Biochemist: The target is 3-hydroxyacyl-ACP dehydratase from Spirosoma: MQPFLHQTGFYTIRTCTGDRQQLRATICFNRDHTIYAGHFPDRPITPGVCLYQLVKEIGMLGWQLPLRLLRAGSMKFLRLVPPTDPDIIVSLRADWTDETTVSVAATVQSGEHVAGKFQVVFSTLSYS

The starting minibinder is: QFFLMSFFFENIKPKPDHVKMVLEVLSEDKRKIFIELVRKYKESGGKMSKEDYKKLIKLLIMQ

Here is the predicted structure of the unmutated complex.
Amino acid sequence: MQPFLHQTGFYTIRTCTGDRQQLRATICFNRDHTIYAGHFPDRPITPGVCLYQLVKEIGMLGWQLPLRLLRAGSMKFLRLVPPTDPDIIVSLRADWTDETTVSVAATVQSGEHVAGKFQVVFSTLSYS
Amino acid sequence: QFFLMSFFFENIKPKPDHVKMVLEVLSEDKRKIFIELVRKYKESGGKMSKEDYKKLIKLLIMQ
Repeated sequence: MQPFLHQTGFYTIRTCTGDRQQLRATICFNRDHTIYAGHFPDRPITPGVCLYQLVKEIGMLGWQLPLRLLRAGSMKFLRLVPPTDPDIIVSLRADWTDETTVSVAATVQSGEHVAGKFQVVFSTLSYS
Repeated sequence: QFFLMSFFFENIKPKPDHVKMVLEVLSEDKRKIFIELVRKYKESGGKMSKEDYKKLIKLLIMQ
């Protein structure tokens, strides 16, 4: 899977730092993205599914690896996120159970508030 | 009036990566509902009832 939200301009990455064990990125959503015309015209809100995909894409881009979901331990959607929120921070902590399997604990913050929390397991193996 | 569906479709052809994103987040029961909504939209040539659109919104917000 490609980082299709990033590639289509759904968000831009201001900073992305870290290593194999952790990533921290700051991003800005694109208020003018066509998803917001449908979700919702009078009150744009980032879809919860896109918060998960954002985490996955930061992992793929920051580690320069494909990520394929093996298991979801939990996915919590705690706050609505307008695309105009200025301080979106994506944080990933990684626990590599082997060379190609990683357990990820992640948060998406809007300012000081956690908007999404995820505990998921990815494979770094590409499909063939 | 179904702008949200344009996120998942090019005309009536599903965008595979966008559909897969939703399926990864949803529980099994909700996946079945989402798959049925996608199928109905494609087979109707781009139509969706108000009731089905509300179901779609709930799936995208309430994971």

Structural biologist: Every structure and binding outcome here is computed by a prediction model rather than measured.

Biochemist: Which way does the swap L4M shift predicted affinity?

Structural biologist: Neither way, so the starting design remains the current lead. In the binder's first helix, Leu4 rests against the target's Ile35. Methionine keeps that contact and reaches Gly38 and His39 too, but the extra reach brings no evident benefit.

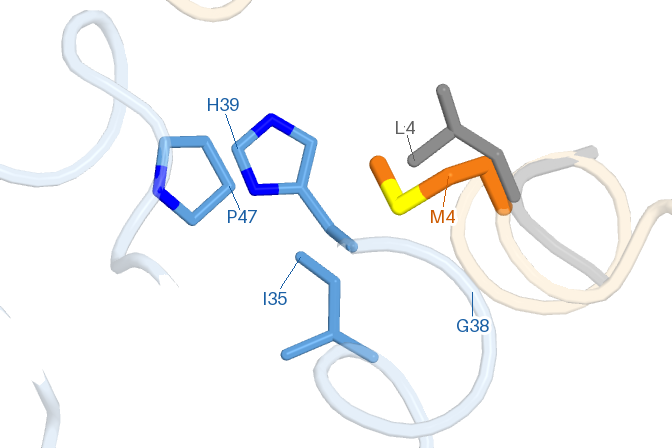
L4M near target Ile35, Gly38 and His39, with the old side chain gray, the new one orange and target residues blue. Only one of the repeated predictions is pictured each time, with dashes for its possible hydrogen bonds; only those that persist from model to model count as bonds in the text.

Biochemist: How does the V25M candidate fare against the current lead?

Structural biologist: Far worse, with no reliable binding pose predicted. Val25, in the second helix, nestles among the target's Val49, Tyr52, Met75 and Phe77. Methionine is also hydrophobic, but may be too long for that space.

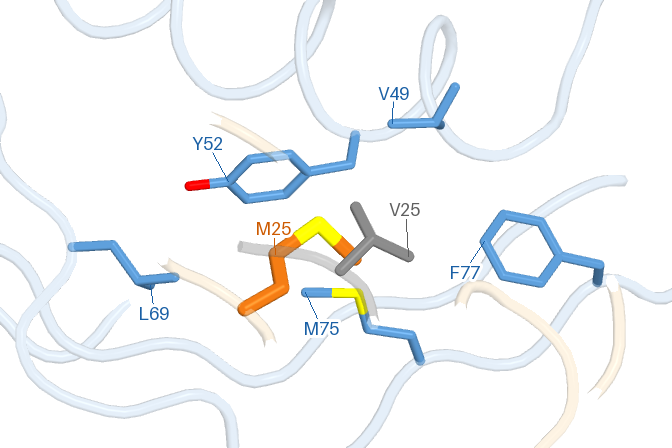
V25M among target Val49, Tyr52, Met75 and Phe77.

Biochemist: How does E24R alter recognition of the target?

Structural biologist: Predicted recognition worsens sharply, and the model cannot place the binder with confidence. Glu24, also in the second helix, forms a salt bridge with target Lys56, hydrogen-bonds to Tyr52 and leans on Leu69. Arginine reverses the charge, probably turning attraction to the lysine into repulsion.

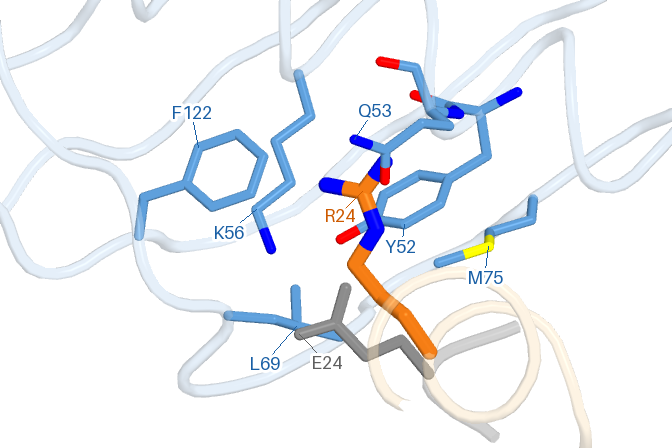
E24R overlaid on the earlier pose, near target Tyr52, Lys56 and Leu69.

Biochemist: Is D17Y harmful or helpful to the complex?

Structural biologist: Very harmful in the prediction, leaving no dependable pose. Asp17 of the second helix lies against the target's Phe4. An aromatic neighbour might seem suitable, so that contact alone doesn't explain the loss.

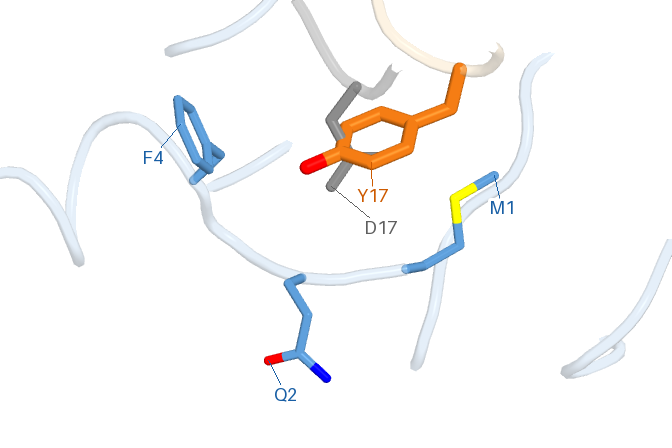
D17Y beside target Met1, Gln2 and Phe4.

Biochemist: Might F7Q with D17F be expected to bind more poorly?

Structural biologist: Yes, much poorer binding is expected, with no convincing pose. Phe7, in the first helix, covers target Leu5, His33 and Ile35. Glutamine takes away that hydrophobic ring, while position 17 again turns aromatic. Either swap could be responsible.

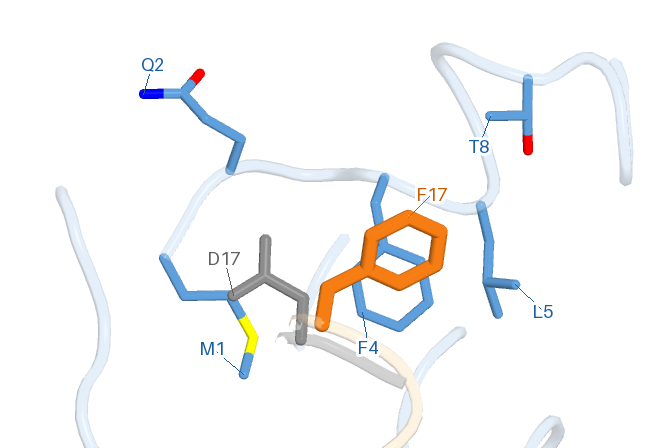
D17F overlaid on the earlier pose, near target Phe4 and Leu5.

Biochemist: In which direction does L60T move affinity?

Structural biologist: Predicted affinity is about unchanged, so the swap isn't kept. In the fourth helix, Leu60 touches target Val49 and makes a backbone hydrogen bond with Gly48. Threonine loses the packing but bonds through its backbone to both residues, while contacts elsewhere shift. The backbone seems to matter more than the side chain here.

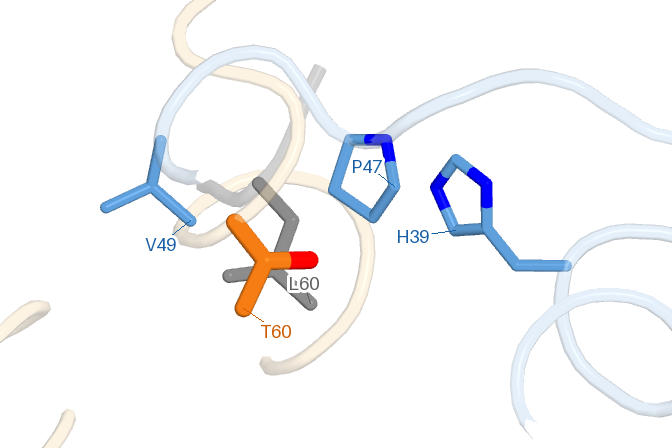
L60T near target His39, Pro47 and Val49.

Biochemist: How does M21G compare with the current lead?

Structural biologist: It fares far worse in the model, which finds no trustworthy pose. Met21 reaches from the second helix to target Phe4, Val49, Cys50 and Gln53. Glycine removes that whole side chain and may also loosen the helix.

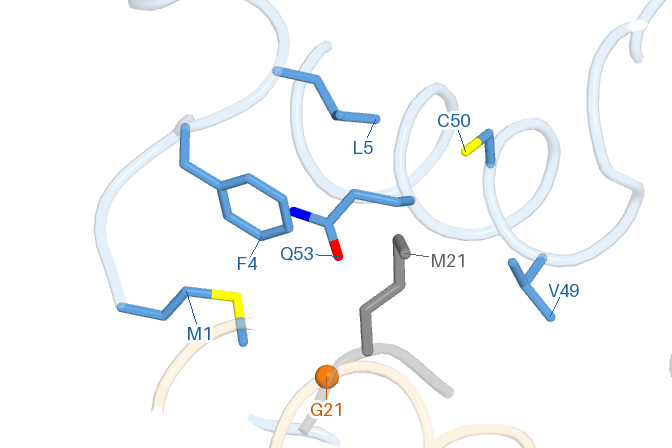
M21G overlaid on the earlier pose, among target Phe4, Val49, Cys50 and Gln53.

Biochemist: What does H18Q do to recognition?

Structural biologist: Modelled recognition deteriorates greatly, and the pose becomes uncertain. His18, in the second helix, sits against target Phe4. Glutamine can hydrogen-bond much as histidine does, but perhaps cannot reproduce the fit of its ring.

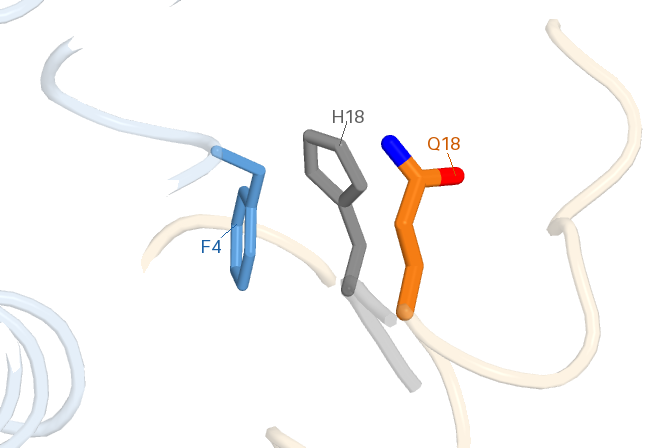
H18Q overlaid on the earlier pose, beside target Phe4.

Biochemist: Does E24F help or harm the complex?

Structural biologist: It is predicted to do severe harm, with no credible pose. Phenylalanine can neither pair with target Lys56 nor hydrogen-bond to Tyr52. Hydrophobic bulk apparently cannot replace those polar links.

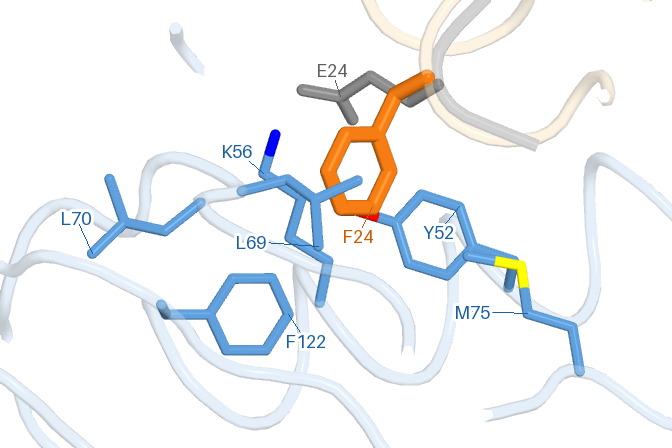
E24F overlaid on the earlier pose, near target Tyr52, Lys56 and Leu69.

Biochemist: Should E24D with V25L bind more poorly?

Structural biologist: Yes, far poorer binding is predicted, and placement is unreliable. Aspartate keeps the charge but may fall short of target Lys56 and Tyr52, while leucine may crowd the valine's niche. Their effects can't be separated.

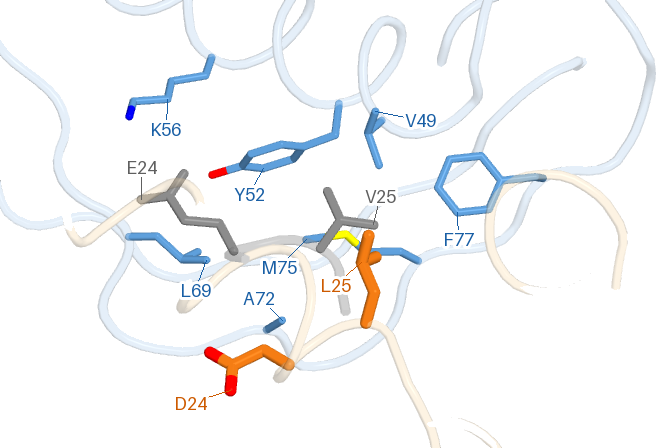
E24D and V25L near target Tyr52, Lys56, Met75 and Phe77.

Biochemist: Which way does V25A shift affinity?

Structural biologist: Predicted affinity drops steeply, without a well-defined pose. Alanine probably underfills the space by target Tyr52 and Met75. Since methionine also does badly, the site appears to want valine's size and shape.

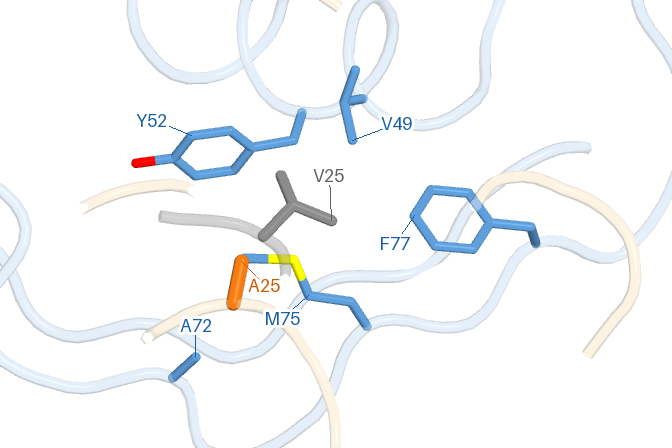
V25A among target Val49, Tyr52, Met75 and Phe77.

Biochemist: How does the candidate with L4F and H18F fare?

Structural biologist: Worse than the current lead, by prediction. The new ring at position 4 keeps target Ile35 and adds Gly38. However, Phe18 finds no stable partner, and binder Met21 also loses the target's Phe4, although binder Phe7 now touches it. Neither swap can be blamed alone.

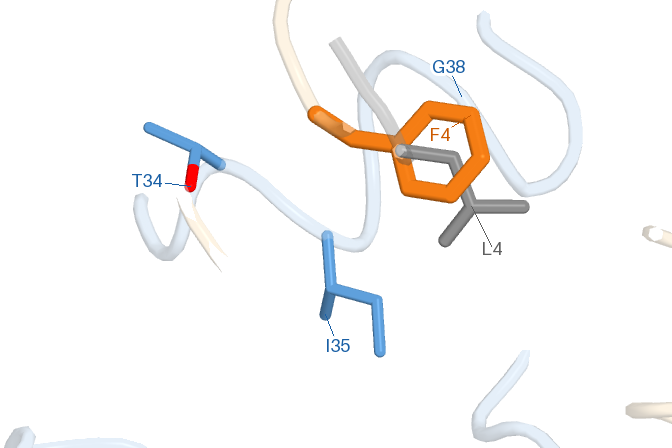
L4F near target Thr34, Ile35 and Gly38, with the old binder overlaid on the new pose.

Biochemist: How does H18K affect recognition?

Structural biologist: Predicted recognition worsens. Lysine leaves target Phe4 and only grazes Gln53. No replacement tried here shows histidine's contact with Phe4, which suggests that this particular fit matters.

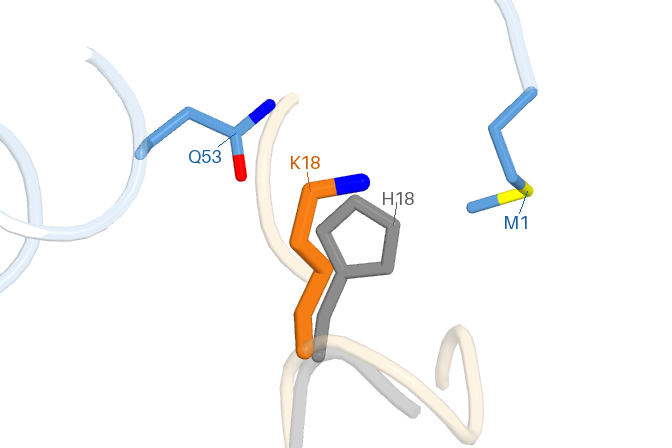
H18K near target Met1 and Gln53, with the old binder overlaid on the new pose.

Biochemist: Is F3Y with I61F harmful or helpful?

Structural biologist: Helpful in the model, and this candidate becomes the current lead. In the first helix, Tyr3 keeps phenylalanine's contact with target Ala37 and adds Gly38. In the fourth, Ile61 touches target Phe40, whereas Phe61 spreads across His39, Ile45, Thr46 and Pro47. Binder Tyr53 switches its hydrogen bond from Gly38's backbone to His39, and binder Ile57 leaves Phe40. Broader coverage may help, but the credit can't be assigned to either swap.

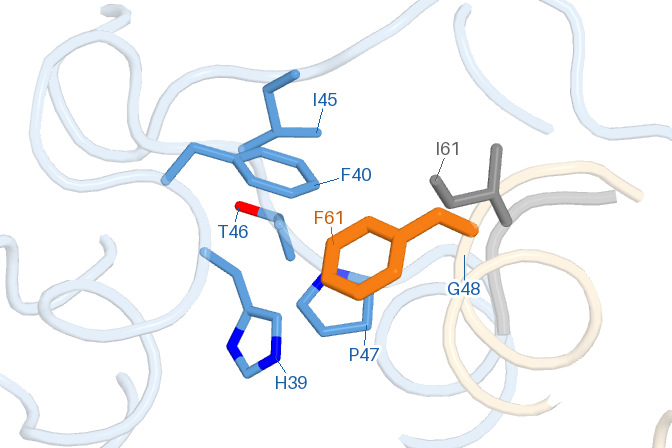
I61F near target His39, Phe40, Ile45, Thr46 and Pro47.

Biochemist: Might adding M62L be expected to weaken binding?

Structural biologist: No, it should bind better, and it becomes the current lead. Met62, in the binder's tail, has no lasting contact with the target. Leucine settles against target Gly48, Val49 and Phe77, plausibly anchoring the tail on that hydrophobic patch.

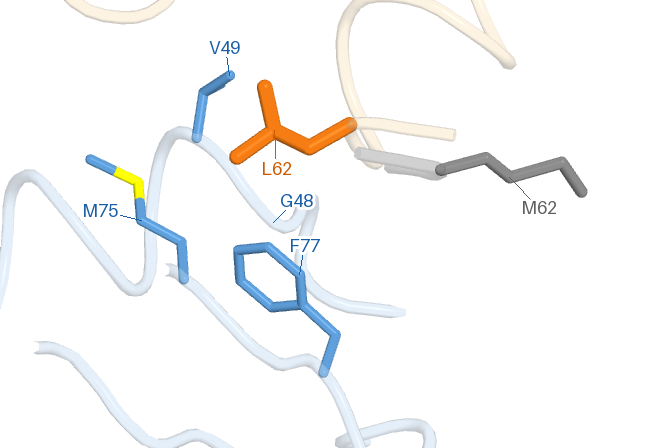
M62L near target Gly48, Val49 and Phe77, with the old binder overlaid on the new pose.

Biochemist: In which direction does F7V shift affinity?

Structural biologist: Downward in the prediction, so Phe7 stays. In the current lead its ring spans target His33 and Ile35, while valine reaches only Ile35. This surface seems to need a larger side chain.

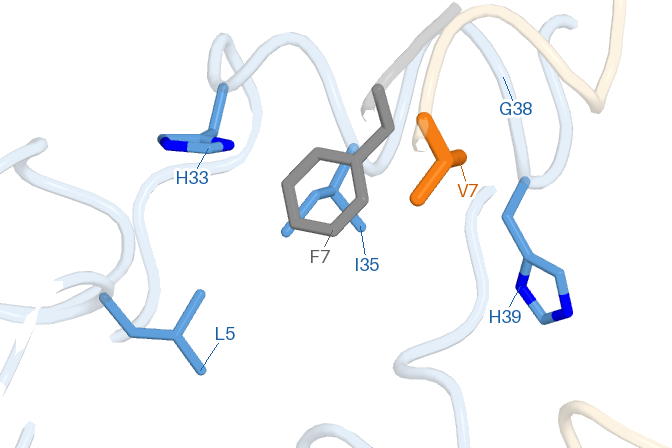
F7V near target Leu5, His33 and Ile35.

Biochemist: How does F61N fare against the current lead?

Structural biologist: It is predicted to fare better, and the swap is kept. Asparagine gives up the ring's packing for hydrogen bonds to target His39 and the backbone of Gly48. Binder Phe7 also gains Cys50 and Ile57 regains Phe40, though Leu62 loses Gly48. A small amide probably suits these polar groups better than a ring does.

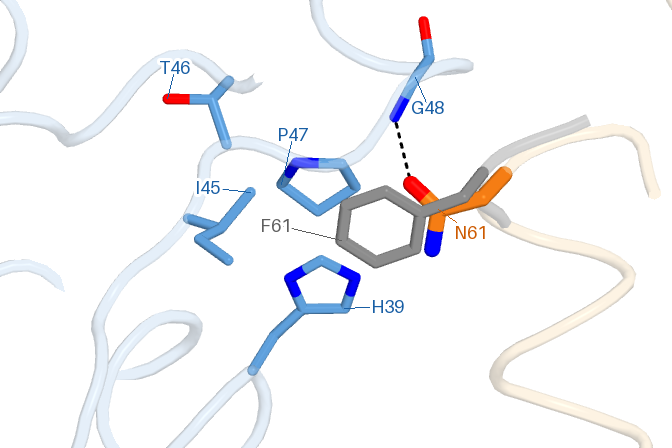
F61N near target His39, Pro47 and Gly48.

Biochemist: Which design is best overall?

Structural biologist: The one carrying F3Y, I61N and M62L relative to the start. It has a confidently modelled interface and is predicted to bind far better than the starting design: QFYLMSFFFENIKPKPDHVKMVLEVLSEDKRKIFIELVRKYKESGGKMSKEDYKKLIKLLNLQ

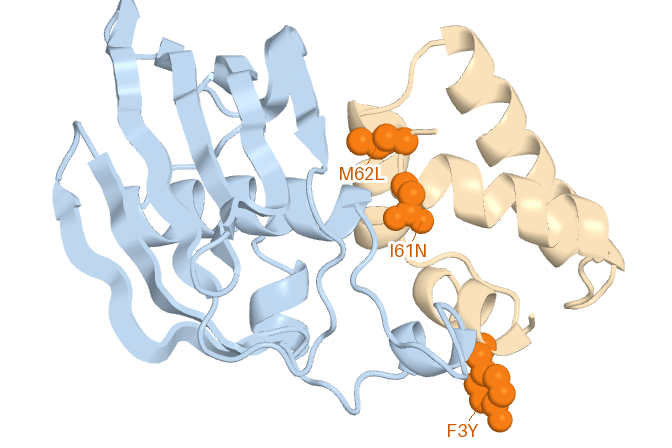
The final complex, with the target pale blue, the binder pale orange and side chains that differ from the start as orange spheres.

Biochemist: What does this target want from a binder?

Structural biologist: The predictions favor keeping the second helix intact. That means Asp17 and His18 against target Phe4, a long hydrophobic Met21 reaching Val49 and Cys50, acidic Glu24 meeting Lys56 and Tyr52, and compact Val25 beside Tyr52 and Met75.

In the first helix, they favor a large ring at position 7 over target His33 and Ile35. Position 4 accepts leucine or methionine, and Tyr3 sits by target Ala37, though its own contribution is unproven.

Near the binder's end, they favor backbone hydrogen bonds from position 60 to target Gly48 and Val49, a small polar Asn61 bonding to His39 and Gly48, and hydrophobic Leu62 against Val49, Met75 and Phe77.

They argue against aromatics at 17, replacing His18, stripping the side chain from 21, losing the acid at 24, resizing 25 or shrinking 7.